# Designing a minibinder against an actinomycete cupin

The target is a cupin domain-containing protein from Actinomycetes.

Target sequence: MHLVEADADGRPLPPRAGLPGGAEPFATKAGGGDRYETYQQINAYPVRARNTGGRFFAMDTRGAKAPYIPLHFHREHSENFLCLAGRVGLYANGTEIVLGPGDFLHAPAGTIHSFSLRGNNTHMLGLLTPPVFEPFFEYMNTPTEAIVHEEGGQPHFPAEGFARAQAELDLVVVGPPPHTA

Starting binder sequence: EEKFDFDDDDDDDFEELLSLLDDDSFSDVDKKYLLIIIKKQKKNVRTYFGSSITSEELIEFFLAIVEYFIIF

Co-folded model of the target and the binder:
């Protein structure tokens, strides 16, 4: 199915161009979406679980170079990573894989993994399904209108948010960060 | 068994970990949540791997938590 506003000559399409009562399509432009910031990262929702009928949500991440996060897995949801710019380091069940622009990694539920933004202008898209992890980015981050991530800011660890995420969400932290050269 | 029965050694370990930080950057509330987080990680390792976390692993985990990051 494809949706158009006008025919090839620019004329308006007739009434009934869309299904009655159907969900409405939308585009999220660069710099849009519900936006949240953390230390040296901007995380934005191009599409929410409520928009997809509870099927998935997406996370647009732009950020500076960072060390690997602690090793963890998810019991229920899969994570899907598409690198758009820069490099994304990923550990998946003990194997390090580095994604460059256009590369895609699927991490099914149960995958013990970590990730690292490997460059100061890294951009990636995450798709998480089912969307049971969606509140994590709200728990760990602060709302922002910023489009460009900061470097060298003052970190503040949201201990309450992290503890809440561990108690409520699909997150099982099992080890320290892996190290890479 | 299924209930948290916190070990006194966890509190001593946590105080040692706090000594690695520069001054009192954390409120008492933050410290309480950090302790909960650390204990949960130790329990997860025991539960899923049947082993104790090493001191090196615990230090690395603690420092990573205080550096703030996003998990997918």
């Amino acid at each position: 199915m494809h949706l158009v506003e006008a025919d090839a000559d620019g004329r308006p399409l007739p009434p009934r161009a869309g299904l009655p009562g159907g969900a409405e399509p939308f585009a999220t432009k660069a710099g849009g979406g519900d936006r949240y910031e953390t230390y040296q990262q901007i995380n934005a929702y191009p599409v929410r679980a409520r928009n997809t009928g509870g099927r998935f949500f997406a996370m647009d991440t732009r950020g500076a170079k960072a060390p690997y996060i602690p090793l963890h897995f998810h019991r229920e949801h899969s994570e899907n990573f598409l690198c758009l710019a820069g490099r994304v380091g990923l550990y998946a069940n003990g194997t390090e894989i580095v994604l460059g622009p256009g590369d895609f990694l699927h991490a099914p539920a149960g995958t013990i993994h970590s990730f690292s933004l490997r460059g100061n202008n890294t951009h990636m898209l995450g798709l998480l399904t089912p969307p049971v992890f969606e509140p994590f980015f709200e728990y760990m981050n602060t709302p922002t209108e910023a489009i460009v991530h900061e470097e060298g800011g003052q970190p503040h660890f949201p201990a309450e948010g992290f503890a809440r995420a561990q108690a409520e969400l699909d997150l099982v932290v099992v080890g320290p960060p892996p190290h890479t050269a | 068994e299924e209930k948290f029965d916190f070990d006194d050694d966890d509190d001593d370990d946590f105080e040692e970990l706090l000594s690695l930080l520069d001054d009192d950057s954390f409120s008492d509330v933050d410290k309480k949540y950090l302790l909960i987080i650390i204990k949960k990680q130790k329990k997860n390792v025991r539960t899923y791997f049947g082993s104790s976390i090493t001191s090196e692993e615990l230090i690395e985990f603690f420092l990573a938590i205080v550096e703030y990051f996003i998990i997918f």

All structures and affinity changes here are computed from modelled interfaces, not measured.

## The binder's second and third helices

In the starting binder, E57 touches target P176, A64 meets target P70 and P177, and I71 nestles among target I69, H72, F136, F162 and L171. What does E57->I + A64->P + I71->E do?

Predicted affinity is lower, and no reliable pose emerges. Proline may distort the third helix, and glutamate probably suits the greasy surroundings of I71 poorly. The starting design remains the current lead.

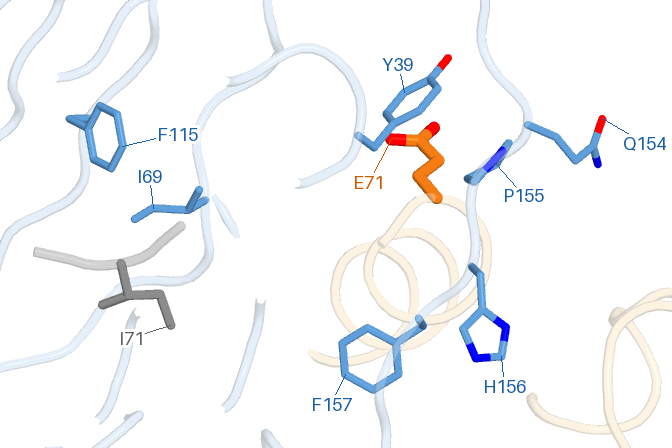
I71->E on the earlier pose near target I69, F115 and F157, with the old side chain gray, the new one orange and target residues blue. Dashes in these pictures mark polar contacts in a single prediction; some don't hold up in repeat predictions, and the text doesn't count them.

Binder N44 touches target V172 and hydrogen-bonds to the V173 backbone. Binder Y48 contacts target F73 and V172 and hydrogen-bonds to R75, while binder F61 covers target P70, V173 and P176. How does N44->S + Y48->Q + F61->R fare?

Predicted affinity is much lower, with no dependable pose. Polar side chains replace aromatic rings, plausibly giving up hydrophobic packing, and serine may not reach the target backbone.

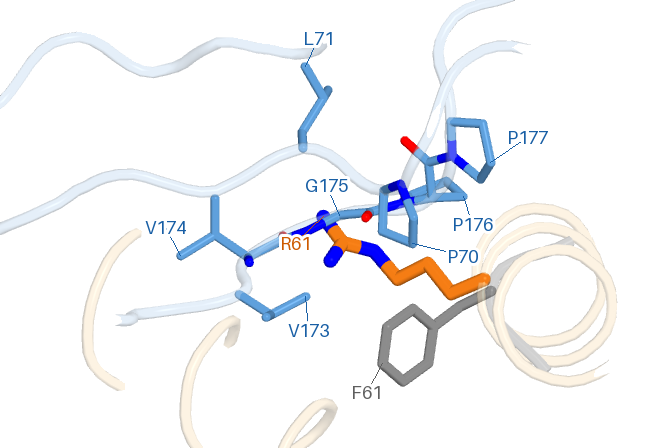
F61->R on the earlier pose, near target P70, V173 and P176.

Binder K40 lies against target Q166, binder Y68 against target Y39, and binder F69 against target I69 and P70. What follows from K40->N + F61->M + Y68->Q + F69->M, which also changes the ring over target P176?

The model predicts lower affinity and cannot place the binder confidently. Removing several rings together may leave too little rigid packing surface.

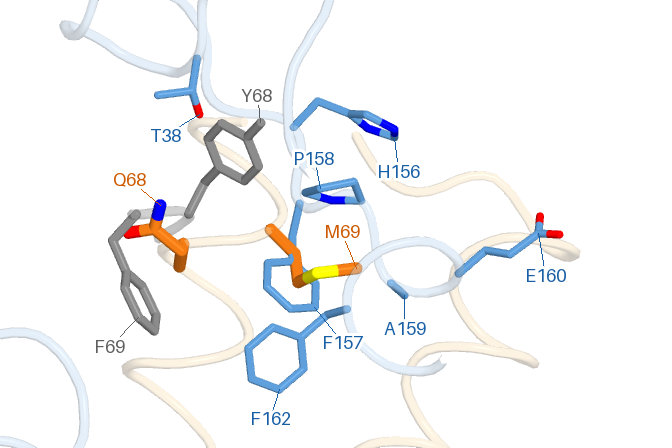
Y68->Q + F69->M on the earlier pose, near target T38, F157 and F162.

Binder I37 sits on target F157, A159, F162 and A163. Binder F61, A64 and F69 all border target P70. What is the effect of I37->L + F61->M + A64->L + F69->V?

Predicted affinity falls far below the current lead's, and the pose is uncertain. Every replacement is hydrophobic, which suggests that shape matters as well as greasiness.

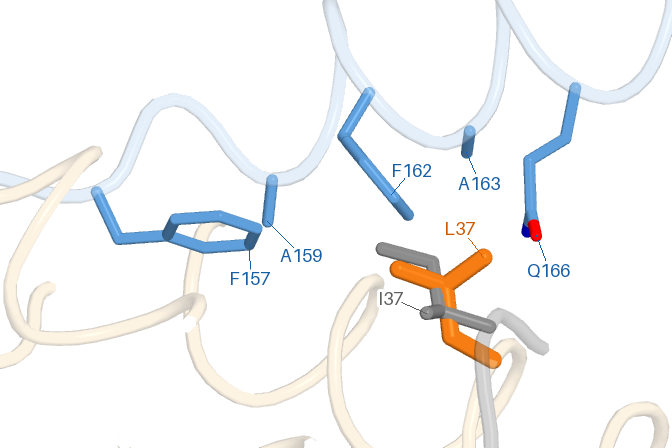
I37->L on the earlier pose, near target F157, F162 and A163.

Binder L34 contacts target F157 and A159, binder V45 target V174, and binder I70 target T38 and Q41. Binder Y48 bonds to target R75. Where does L34->P + V45->Q + Y48->K + I70->V leave the design?

Its predicted affinity is much lower, without a trustworthy pose. Proline could kink the second helix, and lysine would bring a positive charge near target R75.

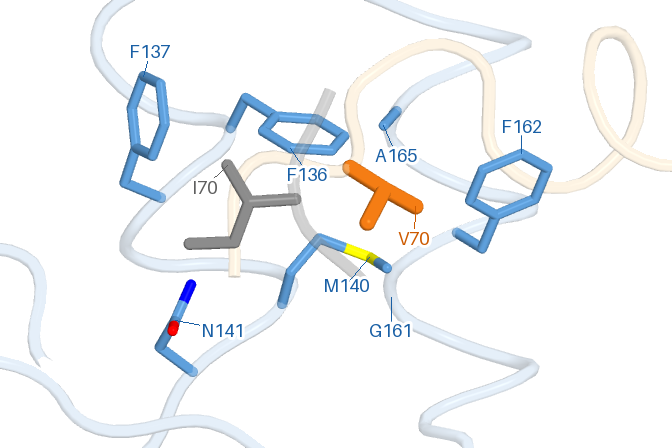
I70->V on the earlier pose, near target F136, M140 and F162.

Binder V66 only grazes target F157, whereas binder Y48 rests on target F73 and binder I71 adjoins target F136 and F162. What comes of Y48->W + V66->W + I71->M?

This trial gives much lower predicted affinity and no settled pose. The tryptophans may crowd the interface, though there are no dependable contacts to confirm it.

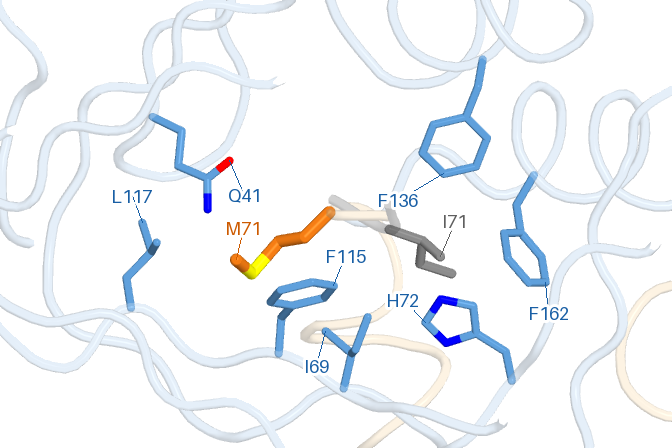
I71->M near target I69, H72, F136 and F162.

Binder E60 hydrogen-bonds to target H179, while binder Y68 touches target Y39 and binder F69 touches target I69 and P70. How does E60->Q + Y68->V + F69->M compare?

Predicted affinity is about the same, and the current lead stays. In a shifted pose, Q60 has no steady partner, V68 brushes target P177 and M69 meets target F157. Binder L34 leaves target A159, and binder F61 leaves target P70 and V173. The bond to H179 appears dispensable, and the new methionine contact may offset some losses.

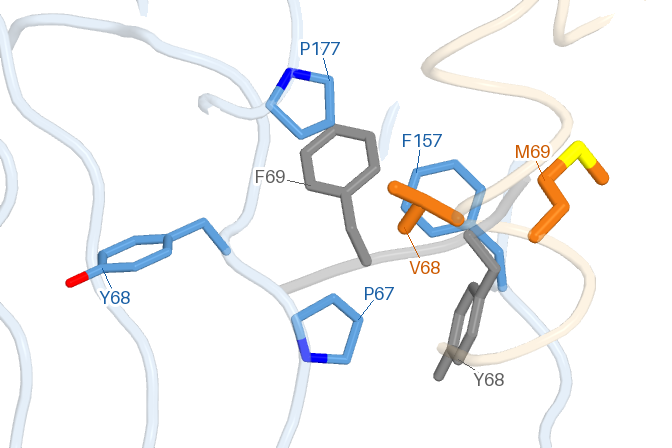
Y68->V + F69->M on the new pose, near target P67, Y68 and F157.

## Along target residues 159 to 176

Binder K40, N44 and E57 contact target Q166, the V173 backbone and P176, respectively, and binder Y68 contacts target Y39. What happens with K40->A + N44->G + E57->R + Y68->I?

Affinity is predicted to be much lower, and no convincing pose is found. Glycine removes the hydrogen-bonding amide and may loosen the helix, while alanine probably falls short of target Q166.

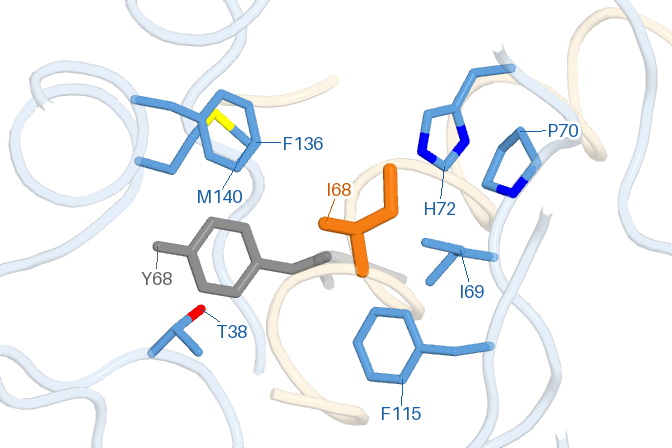
Y68->I on the earlier pose, near target T38, I69 and P70.

Binder D30 skims target H156 and A159, binder I37 and K40 face the target helix bearing F162 and Q166, and binder E60 bonds to target H179. What does D30->P + I37->V + K40->R + E60->R yield?

The result is much lower predicted affinity, with the placement unresolved. Valine may underfill the space I37 occupies, but the other substitutions could equally be responsible.

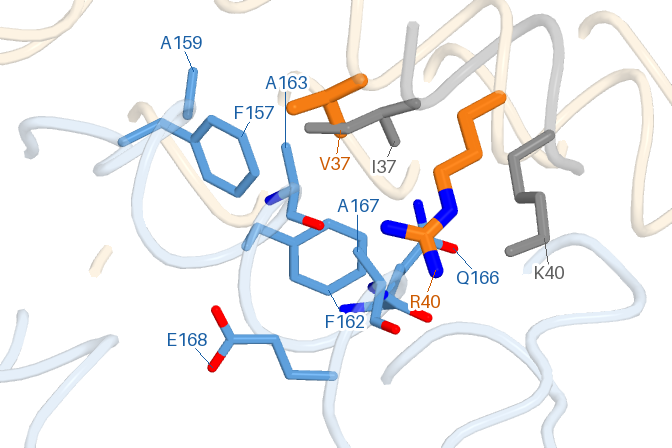
I37->V + K40->R on the earlier pose, near target F162, A163 and Q166.

Binder I37 and I71 both touch target F162, binder K40 touches target Q166, and binder V45 touches target V174. How does I37->K + K40->R + V45->L + I71->L turn out?

Predicted affinity drops steeply, and the model offers no firm pose. A lysine on the hydrophobic patch around target F162 is a plausible cause.

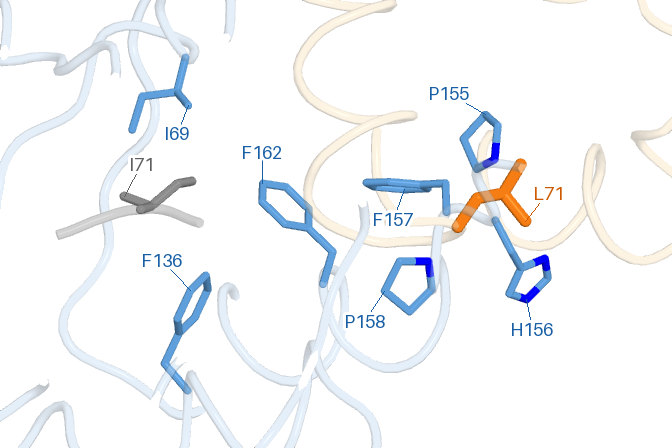
I71->L on the earlier pose, near target I69, F136 and F162.

Binder Y33 covers target A159, E160 and A163, and binder Q41 meets target V173. Binder Y48 contacts target F73, V172 and R75, and binder F61 contacts target P70, V173 and P176. What does Y33->A + Q41->T + Y48->I + F61->W bring?

Predicted affinity is much higher, and this variant becomes the current lead. A33 keeps target A159 and E160, T41 keeps V173, I48 keeps only F73, and W61 lies over G175 and P176. The pose shifts: binder Y68 gains target Y68, I69 and P70, while binder L34 and I37 lose target F157 and binder E60 loses H179.

Smaller side chains on the second helix may let the binder reseat, and a broad indole suits a flat glycine-proline surface. No single substitution can be credited.

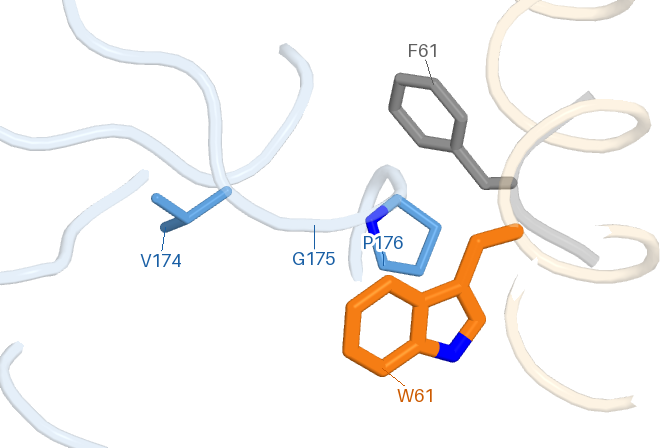
F61->W on the new pose, near target V174, G175 and P176.

## The target's loops around P70 and F157

In the current lead, binder F49 touches target V174, binder I65 touches target P70 and P176, and binder Y68 spans target P67 through P70 plus F157. What results from F49->Y + I65->L + Y68->F?

Predicted affinity is much lower. The pose moves, with Y49 still on target V174, L65 on P70 and F157, and F68 retaining just I69 and P70. Binder W61 gains target V174, but binder F69 loses A159 and F162. Even these conservative changes seem to unseat the third helix.

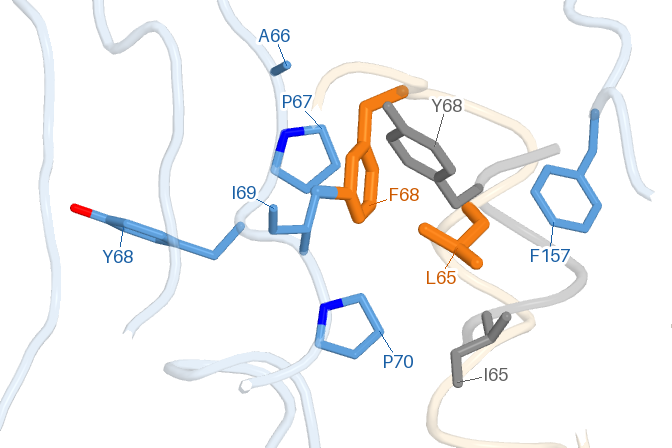
Y68->F + I65->L on the new pose, near target P67, P70 and F157.

Binder V45 rests on target V174, binder I65 and Y68 share target P70, and binder F72 now only brushes target Q154 and P155. How does V45->L + I65->L + Y68->I + F72->W perform?

A large fall in affinity is predicted. L45 keeps target V174 and L65 meets P70 and F157, but I68 and W72 find no lasting partner. Binder F69 shifts from target P158, A159 and F162 to Y39. Losing the ring at binder position 68 probably weakens this pose.

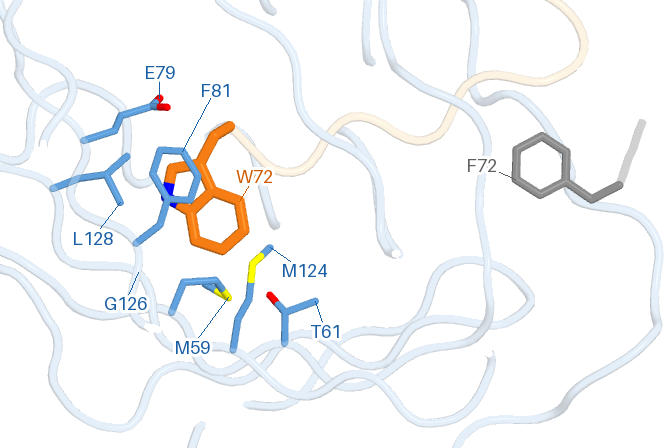
F72->W on the new pose, near target M59, F81 and M124.

Binder W61 and I65 share target P176, binder F69 covers target F157, P158, A159 and F162, and binder F72 skims target P155. What is the outcome of W61->K + I65->V + F69->G + F72->H?

Predicted affinity is far lower. In an altered pose, K61 keeps only target P176, V65 meets P177, G69 grazes P67 and H72 has no stable contact. Binder L34 loses target A159, and binder Y68 loses target Y68 and I69. Stripping away so much hydrophobic surface is the likely reason.

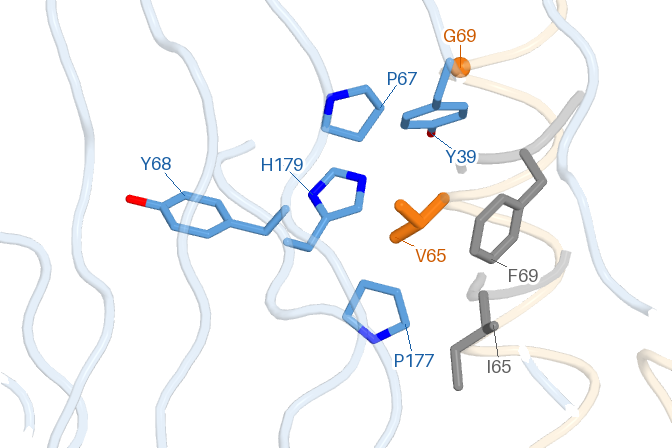
I65->V + F69->G on the new pose, near target Y39, P67 and P177.

Binder E67 and F72 lightly touch target T180 and P155, respectively, while binder Y68 lines the target's P67 loop. What does E67->L + Y68->M + F72->L change?

Predicted affinity is much lower. M68 reaches only target Y39 and P67, and neither leucine holds a contact. As the pose shifts, binder L34 and I65 gain target F157 and binder W61 gains V174, while binder F69 loses A159. The gains apparently cannot replace the ring's fit against the loop.

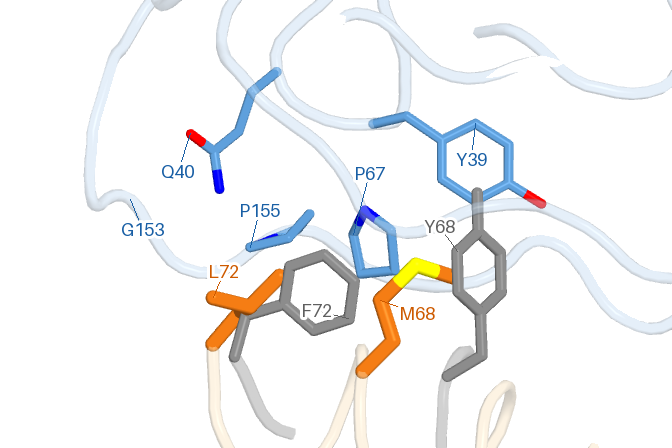
Y68->M + F72->L on the new pose, near target Y39, Q40 and P67.

Binder I48 touches target F73, binder Y68 covers target P67 through P70 and F157, and binder F69 covers target F157 through A159 and F162. What follows from I48->Y + Y68->W + F69->M?

Predicted affinity is higher, making this the current lead. Y48 regains target V172 and the hydrogen bond to R75, W68 contacts target P67, I69, P70, F162 and P177, and M69 keeps the phenylalanine's partners. Binder F26 and D30 gain target F157, although D30 nears the like-charged target E160. The restored bond and the indole's wider reach may both contribute.

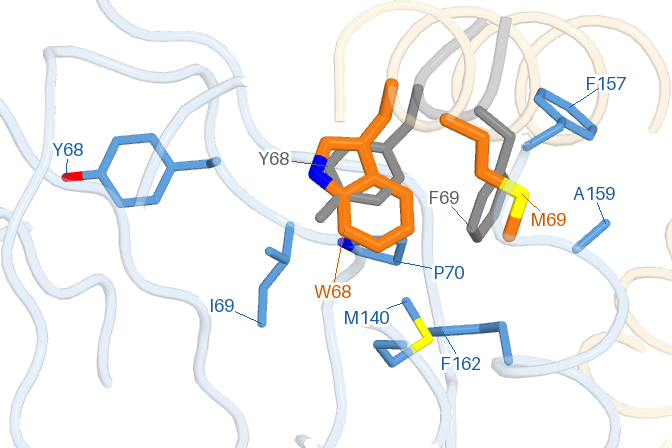
Y68->W + F69->M near target I69, P70, F157 and F162.

Binder A33 touches target A159 and E160, binder I37 touches target A159, F162 and A163, and binder K40 meets target Q166. Binder W68 bridges target P70 and F162. How does A33->K + I37->M + K40->S + W68->V fare?

Predicted affinity is much lower, and the pose becomes unreliable. Valine at position 68 is tolerated in an earlier trial from the starting design, but here it probably cannot fill the tryptophan's space. Lysine may also crowd position 33.

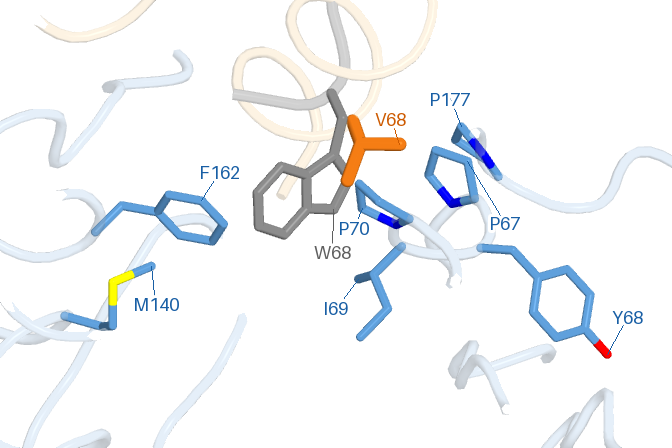
W68->V near target P67, I69, P70 and F162.

## The whole interface

The best design carries Y33->A + Q41->T + F61->W + Y68->W + F69->M, with tyrosine restored at position 48. Its modelled interface is confident, and its predicted affinity is much higher than the starting binder's.

Final binder sequence: EEKFDFDDDDDDDFEELLSLLDDDSFSDVDKKALLIIIKKTKKNVRTYFGSSITSEELIEWFLAIVEWMIIF

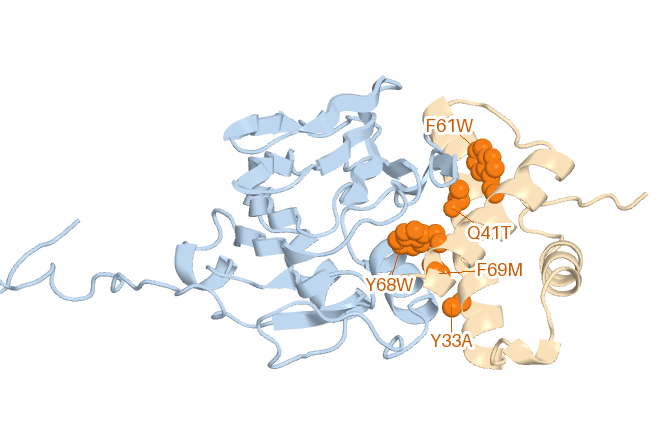
The final complex, with the target pale blue, the binder pale orange and side chains that differ from the start as orange spheres.

The predictions favor a largely hydrophobic face, although every trial combines substitutions, so individual preferences are inferred. On the binder's third helix, they favor tryptophan at 61 over target V174 through P176, tryptophan at 68 between the target's P67 loop and F162, and methionine or phenylalanine at 69 against target F157 through A159. Just beyond, binder F72 ends up against target T38, M140 and P158.

On the second helix, they favor compact residues at 33 and 41, isoleucine at 37 against target F162, lysine at 40 beside target Q166, and V45 and F49 around target V174. Binder N44 and Y48 add hydrogen bonds to the target's V173 backbone and R75, though isoleucine also serves at 48.

The predictions disfavor combinations that put proline or glycine in these helices, add charge to hydrophobic patches, replace binder I37 or I65, or shrink position 68 once it lies against the target's P67 loop.